Student: The target is a bacterial DUF1905 domain-containing protein.

Target sequence: MTNAPRRFTGTLTESGSRAFVELPFDPDDAWGPKDRHYVAGHVGGRRFRGVLDRTALGFVLPLGPAWRRDNGIVPGATIDVELVPEGPLVESLDADIATALDAAPKAGSLFRSIAPFYRKNFVRWITSAKRPETRSARIAEMVNLLATGKIER

Starting minibinder: GFDLEELFDDIYEYMEHRFGVRGRRRELRRAFDEAIRILRRNFDEDDLTEYEIMEFLMFFFRAWWRARQ

Predicted complex (target, then binder):
């Protein structure tokens, strides 16, 4: 399954003022190519939401100072990580919405790469339509906005 | 009802992304609580869709941000 969760054990690494866990897999290969991989899941047994950073050598999951302090984690610590792409995912949308995004590669690519808030907001707008013709018009408008690089109305 | 914590997390993500608001979570929480009080005072929330609630919050927080520039 393309969007299945990935589980691994990682080590907390520090570099300068930043701390992160390296991913032992390529999220573009696991979940499909995206400009930004927004993820959710558990890190050290705690619920987590974040975005992956791309480096010259692969992807990392940054862990902020507050998270590290709250978990009592020091450099070199072993951390259990479970990550999944954060929705709404195109594969999980109503068929008319998903078909429209798949038929417009530029719009679909941007939808998959923008923050979950913007994806949720488009979906909320479309699904709030009471009439089928209004719904269809909103889907078309979302596709046009995304195709022109706009992430909100 | 709707999930206030999820709505707050969503609007906070919006403010971070749209305006670069960092390290002001407590301040935004206070503004969010005020926005919800205003919403409840002026509307029956059972008559609003989640979309309408989020549109109100986005409007409120855009004005909130402008007032602080």
């Amino acid at each position: 399954m393309t969007n299945a969760p990935r589980r691994f054990t990682g080590t907390l690494t520090e570099s300068g003022s930043r701390a992160f866990v390296e991913l032992p897999f390529d999220p573009d290969d696991a979940w499909g190519p995206k400009d930004r991989h927004y993820v959710a899941g558990h890190v050290g047994g705690r619920r987590f939401r974040g975005v992956l950073d791309r480096t010259a050598l692969g992807f990392v999951l940054p862990l902020g100072p507050a998270w590290r302090r709250d978990n009592g984690i020091v450099p070199g610590a072993t951390i259990d990580v479970e990550l999944v792409p954060e929705g709404p995912l195109v594969e999980s949308l109503d068929a008319d919405i998903a078909t429209a995004l798949d038929a417009a590669p530029k719009a679909g690519s941007l939808f998959r790469s923008i923050a979950p808030f913007y994806r949720k907001n488009f979906v909320r707008w479309i699904t709030s339509a009471k009439r089928p013709e209004t719904r269809s018009a909103r889907i078309a408008e979302m596709v046009n906005l995304l195709a022109t690089g706009k992430i909100e109305r | 009802g709707f999930d206030l914590e999820e709505l707050f997390d969503d609007i906070y993500e919006y403010m971070e992304h749209r305006f670069g608001v960092r390290g002001r979570r407590r301040e935004l929480r206070r503004a969010f609580d005020e926005a919800i009080r205003i919403l409840r005072r002026n509307f029956d929330e059972d008559d609003l869709t989640e979309y309408e609630i989020m549109e109100f919050l986005m409007f409120f927080f855009r004005a909130w941000w402008r007032a602080r520039q």

All complexes here are computer models, and the binding outcomes are predictions drawn from them.

What does E6G+T49I do? The binder's Glu6 forms a salt bridge with target Lys120, and its Thr49 grazes target Ser128.

Tutor: The design scores below the start in silico, with no reliable placement on the target. Glycine cannot form the bridge and may loosen the first helix, but either edit could be responsible.

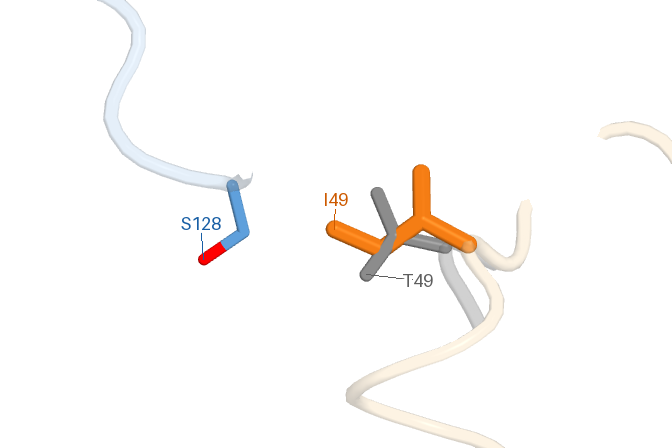
T49I beside target Ser128, with the old side chain gray, the new one orange and target residues blue. Here and below, any dashes link polar atoms that lie close in one sampled model; only those that persist from model to model count as bonds in the text.

Student: And E50M+Y51Q? Binder Glu50 pairs with target Arg124, while Tyr51 lies against the target's Arg124, Trp125 and Ser128 and hydrogen-bonds to Arg153.

Tutor: Predicted affinity decreases, and the binding position becomes uncertain. Removing a charge and an aromatic ring together probably undermines the third helix's hold.

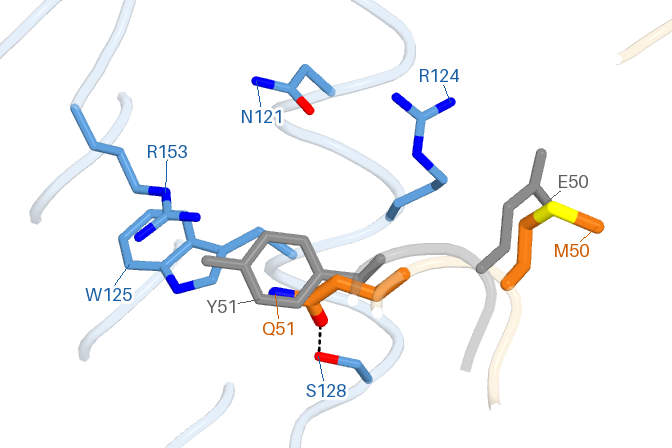
E50M+Y51Q near target Arg124, Trp125 and Arg153.

Student: What about E6D+D9Q? Binder Glu6 has its bridge to target Lys120, and Asp9 brushes target Arg49.

Tutor: It underperforms in silico and yields no trustworthy complex, so the start remains the working design. Aspartate may be too short for the bridge, and glutamine removes a charge near target arginines.

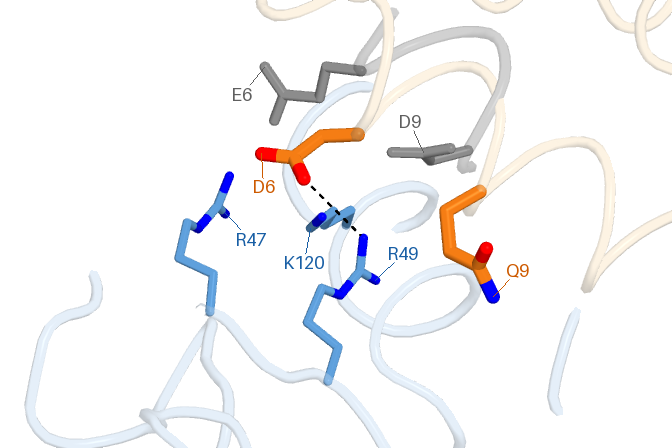
E6D+D9Q with target Arg47, Arg49 and Lys120.

Student: Next is L7F+E13Q. Binder Leu7 has no consistent target contact, while Glu13 bridges to target Arg49 and rests on Phe117.

Tutor: The modelled interaction gets stronger, and this becomes the working design. Gln13 hydrogen-bonds to the target's Arg49 and Phe117 backbone, and nestles against both residues and Pro116. Binder Phe7 skims target Arg124, and Asp9 gains a backbone hydrogen bond with target Arg49. Glutamine's amide can donate hydrogen bonds as well as accept them, which may suit this spot, though the credit could belong to either edit.

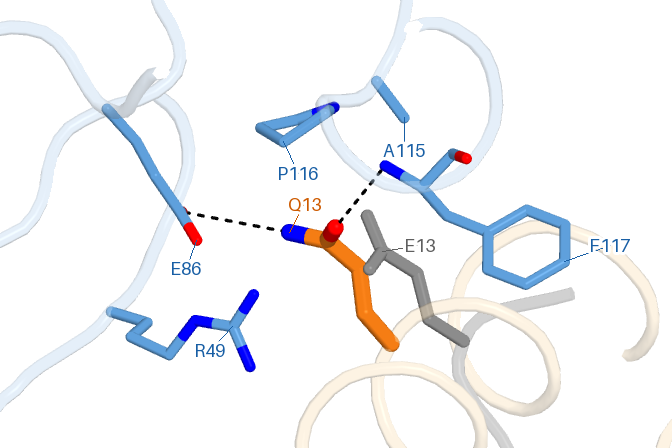
E13Q among target Arg49, Pro116 and Phe117.

Student: How does Q13T fare, replacing the glutamine that links target Arg49 and Phe117?

Tutor: Predicted affinity drops sharply, and no dependable pose emerges. Short, branched threonine probably cannot span those partners.

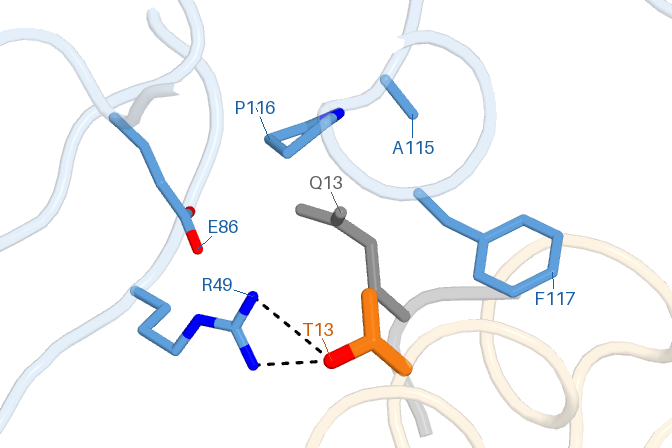
Q13T near target Arg49, Pro116 and Phe117.

Student: And D10E+Y51F? Binder Asp10 sits against target Phe117 and bridges to Lys120 and Arg124. Binder Tyr51 contacts the target's Asn121, Arg124 and Trp125 and hydrogen-bonds to Arg153.

Tutor: This scores below the working design in silico. Glu10 bridges only to Arg124, and Phe51 loses Asn121 and, lacking a hydroxyl, the Arg153 bond. The binder's Glu50 bridge and Thr49 contact also go. These lost polar links plausibly explain the decline.

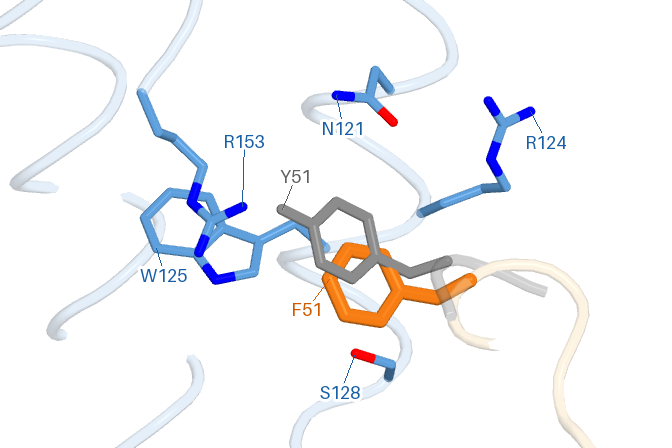
Y51F beside target Arg124, Trp125 and Arg153.

Student: What happens with D10P+E50K? Both original binder acids pair with target Arg124, and Asp10 with Lys120 too.

Tutor: The modelled interaction gets much weaker, with no convincing docked arrangement. Proline likely disrupts the helix, while lysine brings positive charge toward an arginine.

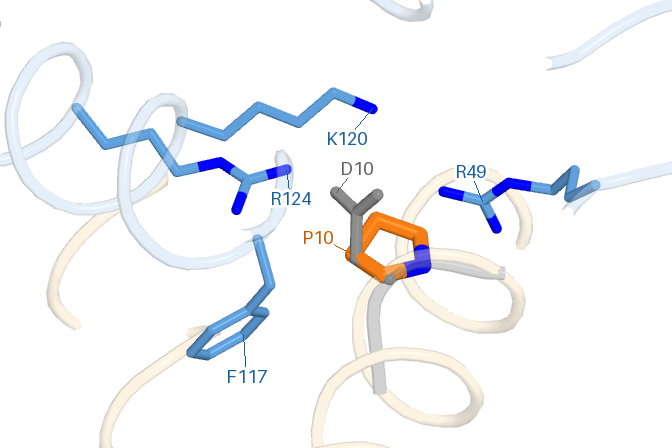
D10P, laid onto the earlier design's pose, near target Phe117, Lys120 and Arg124.

Student: Then D10M+H17V? Binder Asp10 holds its two bridges, and His17 touches target Ala115 and Tyr118, hydrogen-bonding to the latter.

Tutor: It underperforms badly in silico. The binder shifts, and its Glu50 no longer rests against target Arg124. Met10 touches the target's Phe117, Lys120 and Arg124 but cannot form salt bridges, and Val17 hardly reaches Ala115 or Tyr118. Lost charge and lost reach may both matter.

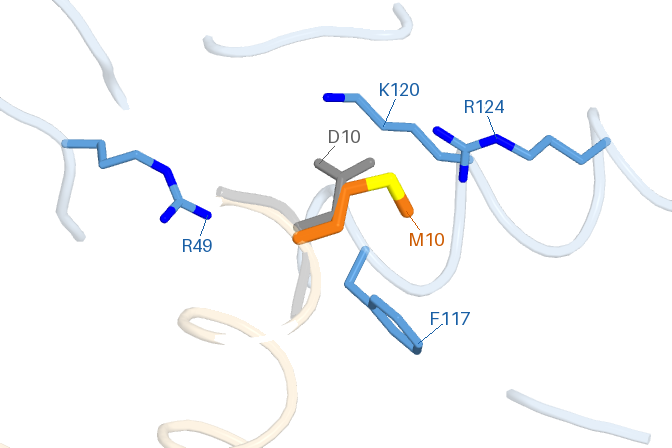
D10M with target Phe117, Lys120 and Arg124.

Student: What of Q13N+R25E? Binder Gln13 links target Arg49 and Phe117, while Arg25, in the second helix, has no regular target partner.

Tutor: Predicted affinity decreases greatly, and the pose is unresolved. Asparagine keeps the amide but is one carbon shorter. As with threonine, insufficient reach is plausible, although the charge reversal at binder position 25 could contribute.

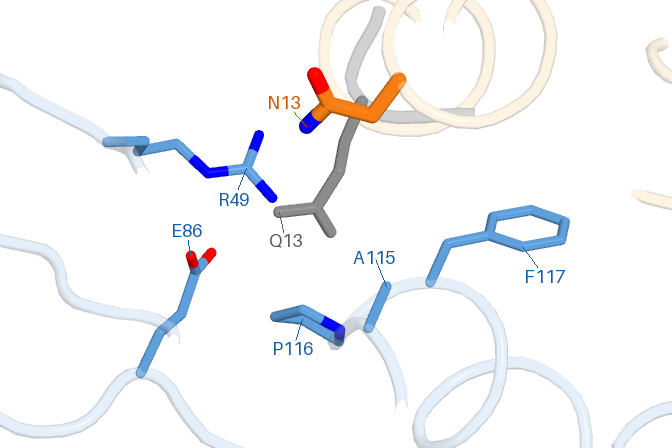
Q13N near target Arg49, Pro116 and Phe117.

Student: And M54F+E55Q? Binder Met54 leans on target Phe117, and Glu55 lightly touches target Asn121.

Tutor: The modelled interaction weakens. Phe54 contacts the target's Phe117 and Arg124, Gln55 stays marginal, and binder Glu6 gains a bridge to Arg124. However, binder Gln13 and Glu50 lose their packing against Arg49 and Arg124, respectively. The rigid ring may be displacing its neighbors.

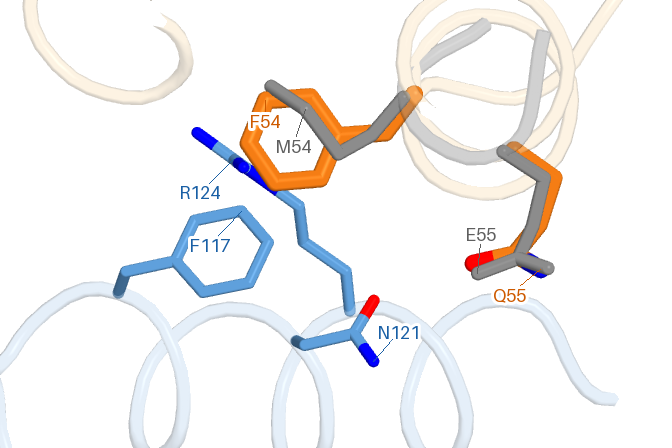
M54F+E55Q by target Phe117, Asn121 and Arg124.

Student: What does Y14E do? Binder Tyr14 lies against target Phe117.

Tutor: It scores far below the working design in silico. The binder moves, and Glu14 instead touches and hydrogen-bonds to target Tyr118. Binder Asp10 loses its Arg124 bridge, and Gln13 its packing against target Arg49 and Pro116. Aromatic cover over Phe117 seems to help seat the whole helix.

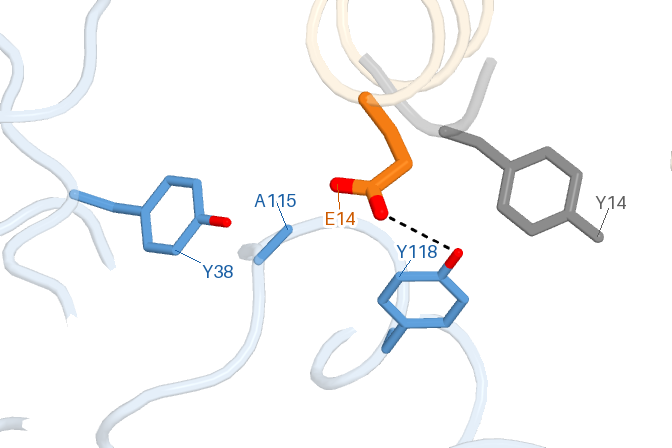
Y14E near target Ala115 and Tyr118, with the old binder laid onto the new pose.

Student: How about D9N+M54Q? Binder Asp9 bridges to target Arg47 and has a backbone hydrogen bond with Arg49, while Met54 touches target Phe117.

Tutor: Predicted affinity falls steeply. Asn9 only brushes Arg49, and Gln54 leaves Phe117 to hydrogen-bond with target Asn121 and Arg124. Binder Arg62 gains a bridge to target Glu152, Tyr51 replaces Thr49 against target Ser128, and Gln13 packs less against Arg49. The new polar links apparently cannot repay a lost bridge and lost nonpolar contact.

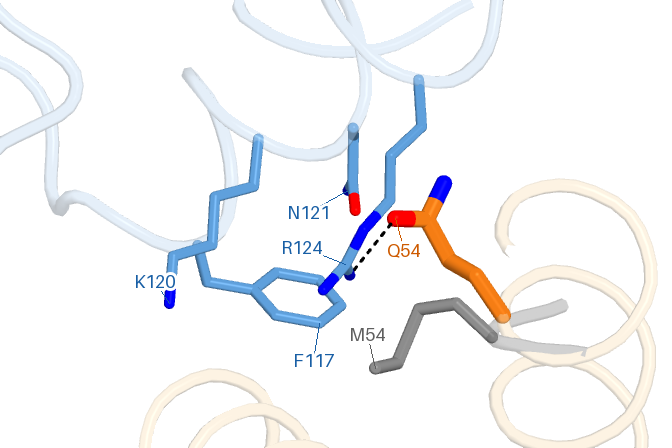
M54Q among target Phe117, Asn121 and Arg124.

Student: And H17L? Binder His17 contacts target Ala115 and Tyr118, with a hydrogen bond to the tyrosine.

Tutor: It outperforms the working design in silico and takes its place. Leu17 keeps both contacts without the hydrogen bond, even as binder Gln13 loses target Pro116 and Glu50 its bridge to target Arg124. This patch probably prefers a nonpolar side chain with more reach than valine.

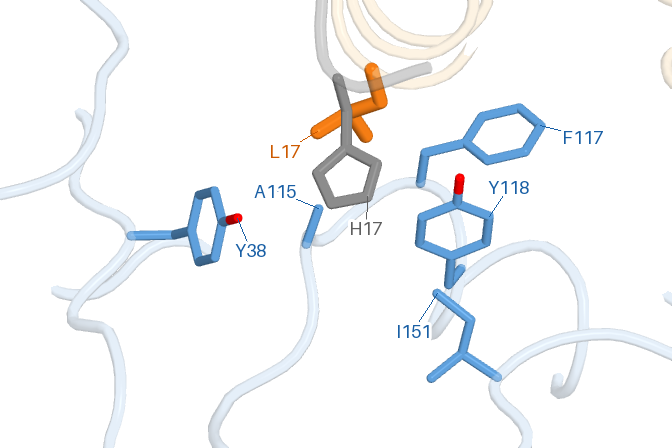
H17L beside target Ala115 and Tyr118.

Student: What about Y12E+E52A? Neither binder residue touches the target consistently.

Tutor: Predicted affinity increases, so both edits join the working design. Neither new residue makes a steady contact, so contacts do not explain the gain. An effect on the binder's own helices is possible.

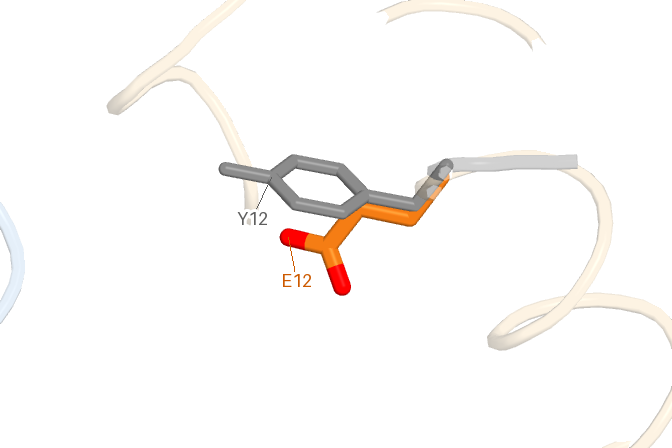
Y12E, with no target residue close enough to draw.

Student: And M54I+F60Y? Binder Met54 now touches target Phe117 and Arg124, while Phe60 has no lasting target contact.

Tutor: The modelled interaction gets weaker. Ile54 keeps both partners and Tyr60 gains none, leaving the cause unclear. Flexible methionine may fit better, or the added hydroxyl may disturb the binder's fold.

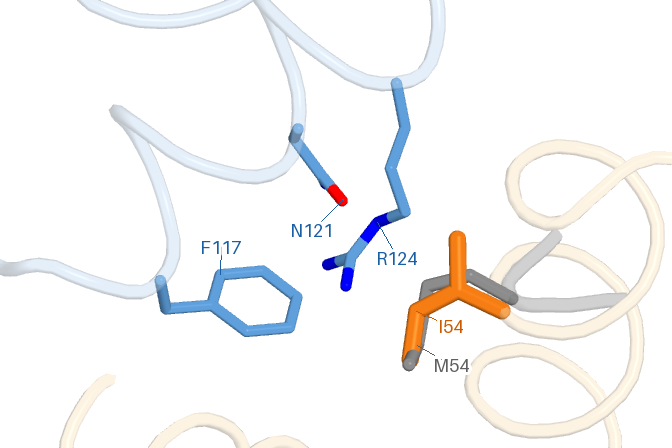
M54I near target Phe117 and Arg124.

Student: What does D10E do alone? Binder Asp10 still touches target Phe117 and bridges to Lys120 and Arg124.

Tutor: It scores far below the working design in silico. Glu10 keeps its packing and the Arg124 bridge but again loses the Lys120 bridge. With charge unchanged, the extra carbon probably misplaces the carboxylate.

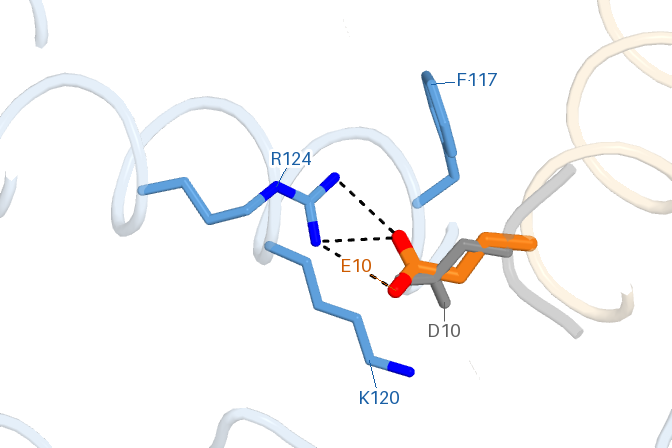
D10E with target Phe117, Lys120 and Arg124.

Student: Which design comes out best?

Tutor: The one carrying L7F+Y12E+E13Q+H17L+E52A. It far outperforms the start in silico, with a confidently modelled interface.

Final sequence: GFDLEEFFDDIEQYMELRFGVRGRRRELRRAFDEAIRILRRNFDEDDLTEYAIMEFLMFFFRAWWRARQ

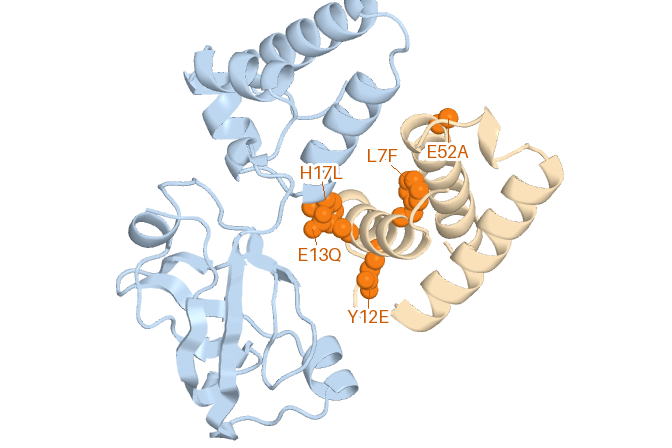
The final complex, with the target pale blue, the binder pale orange and side chains that differ from the start as orange spheres.

Student: So what does this target want from a binder?

Tutor: The predictions favor nonpolar cover around target Phe117, bordered by well-placed acids. The binder's Tyr14, Met54 and Met58 supply that cover, and Leu17 extends it to target Ala115 and Tyr118. Binder Asp10 bridges to target Lys120 and Arg124, supported by Glu6 at Lys120, Asp9 at Arg47, and Glu50, which pairs with Arg124 again in the final model. Binder Gln13 offers a long amide to target Arg49 and the Phe117 backbone. Binder Phe7 and Tyr51 rest against target Arg124, with the tyrosine also reaching Trp125 and Arg153.

On the binder, the clearest things to avoid are lengthening Asp10, shortening Gln13 and putting an acid at position 14. Paired edits also caution, less directly, against removing the interface acids or replacing Tyr51 or Met54.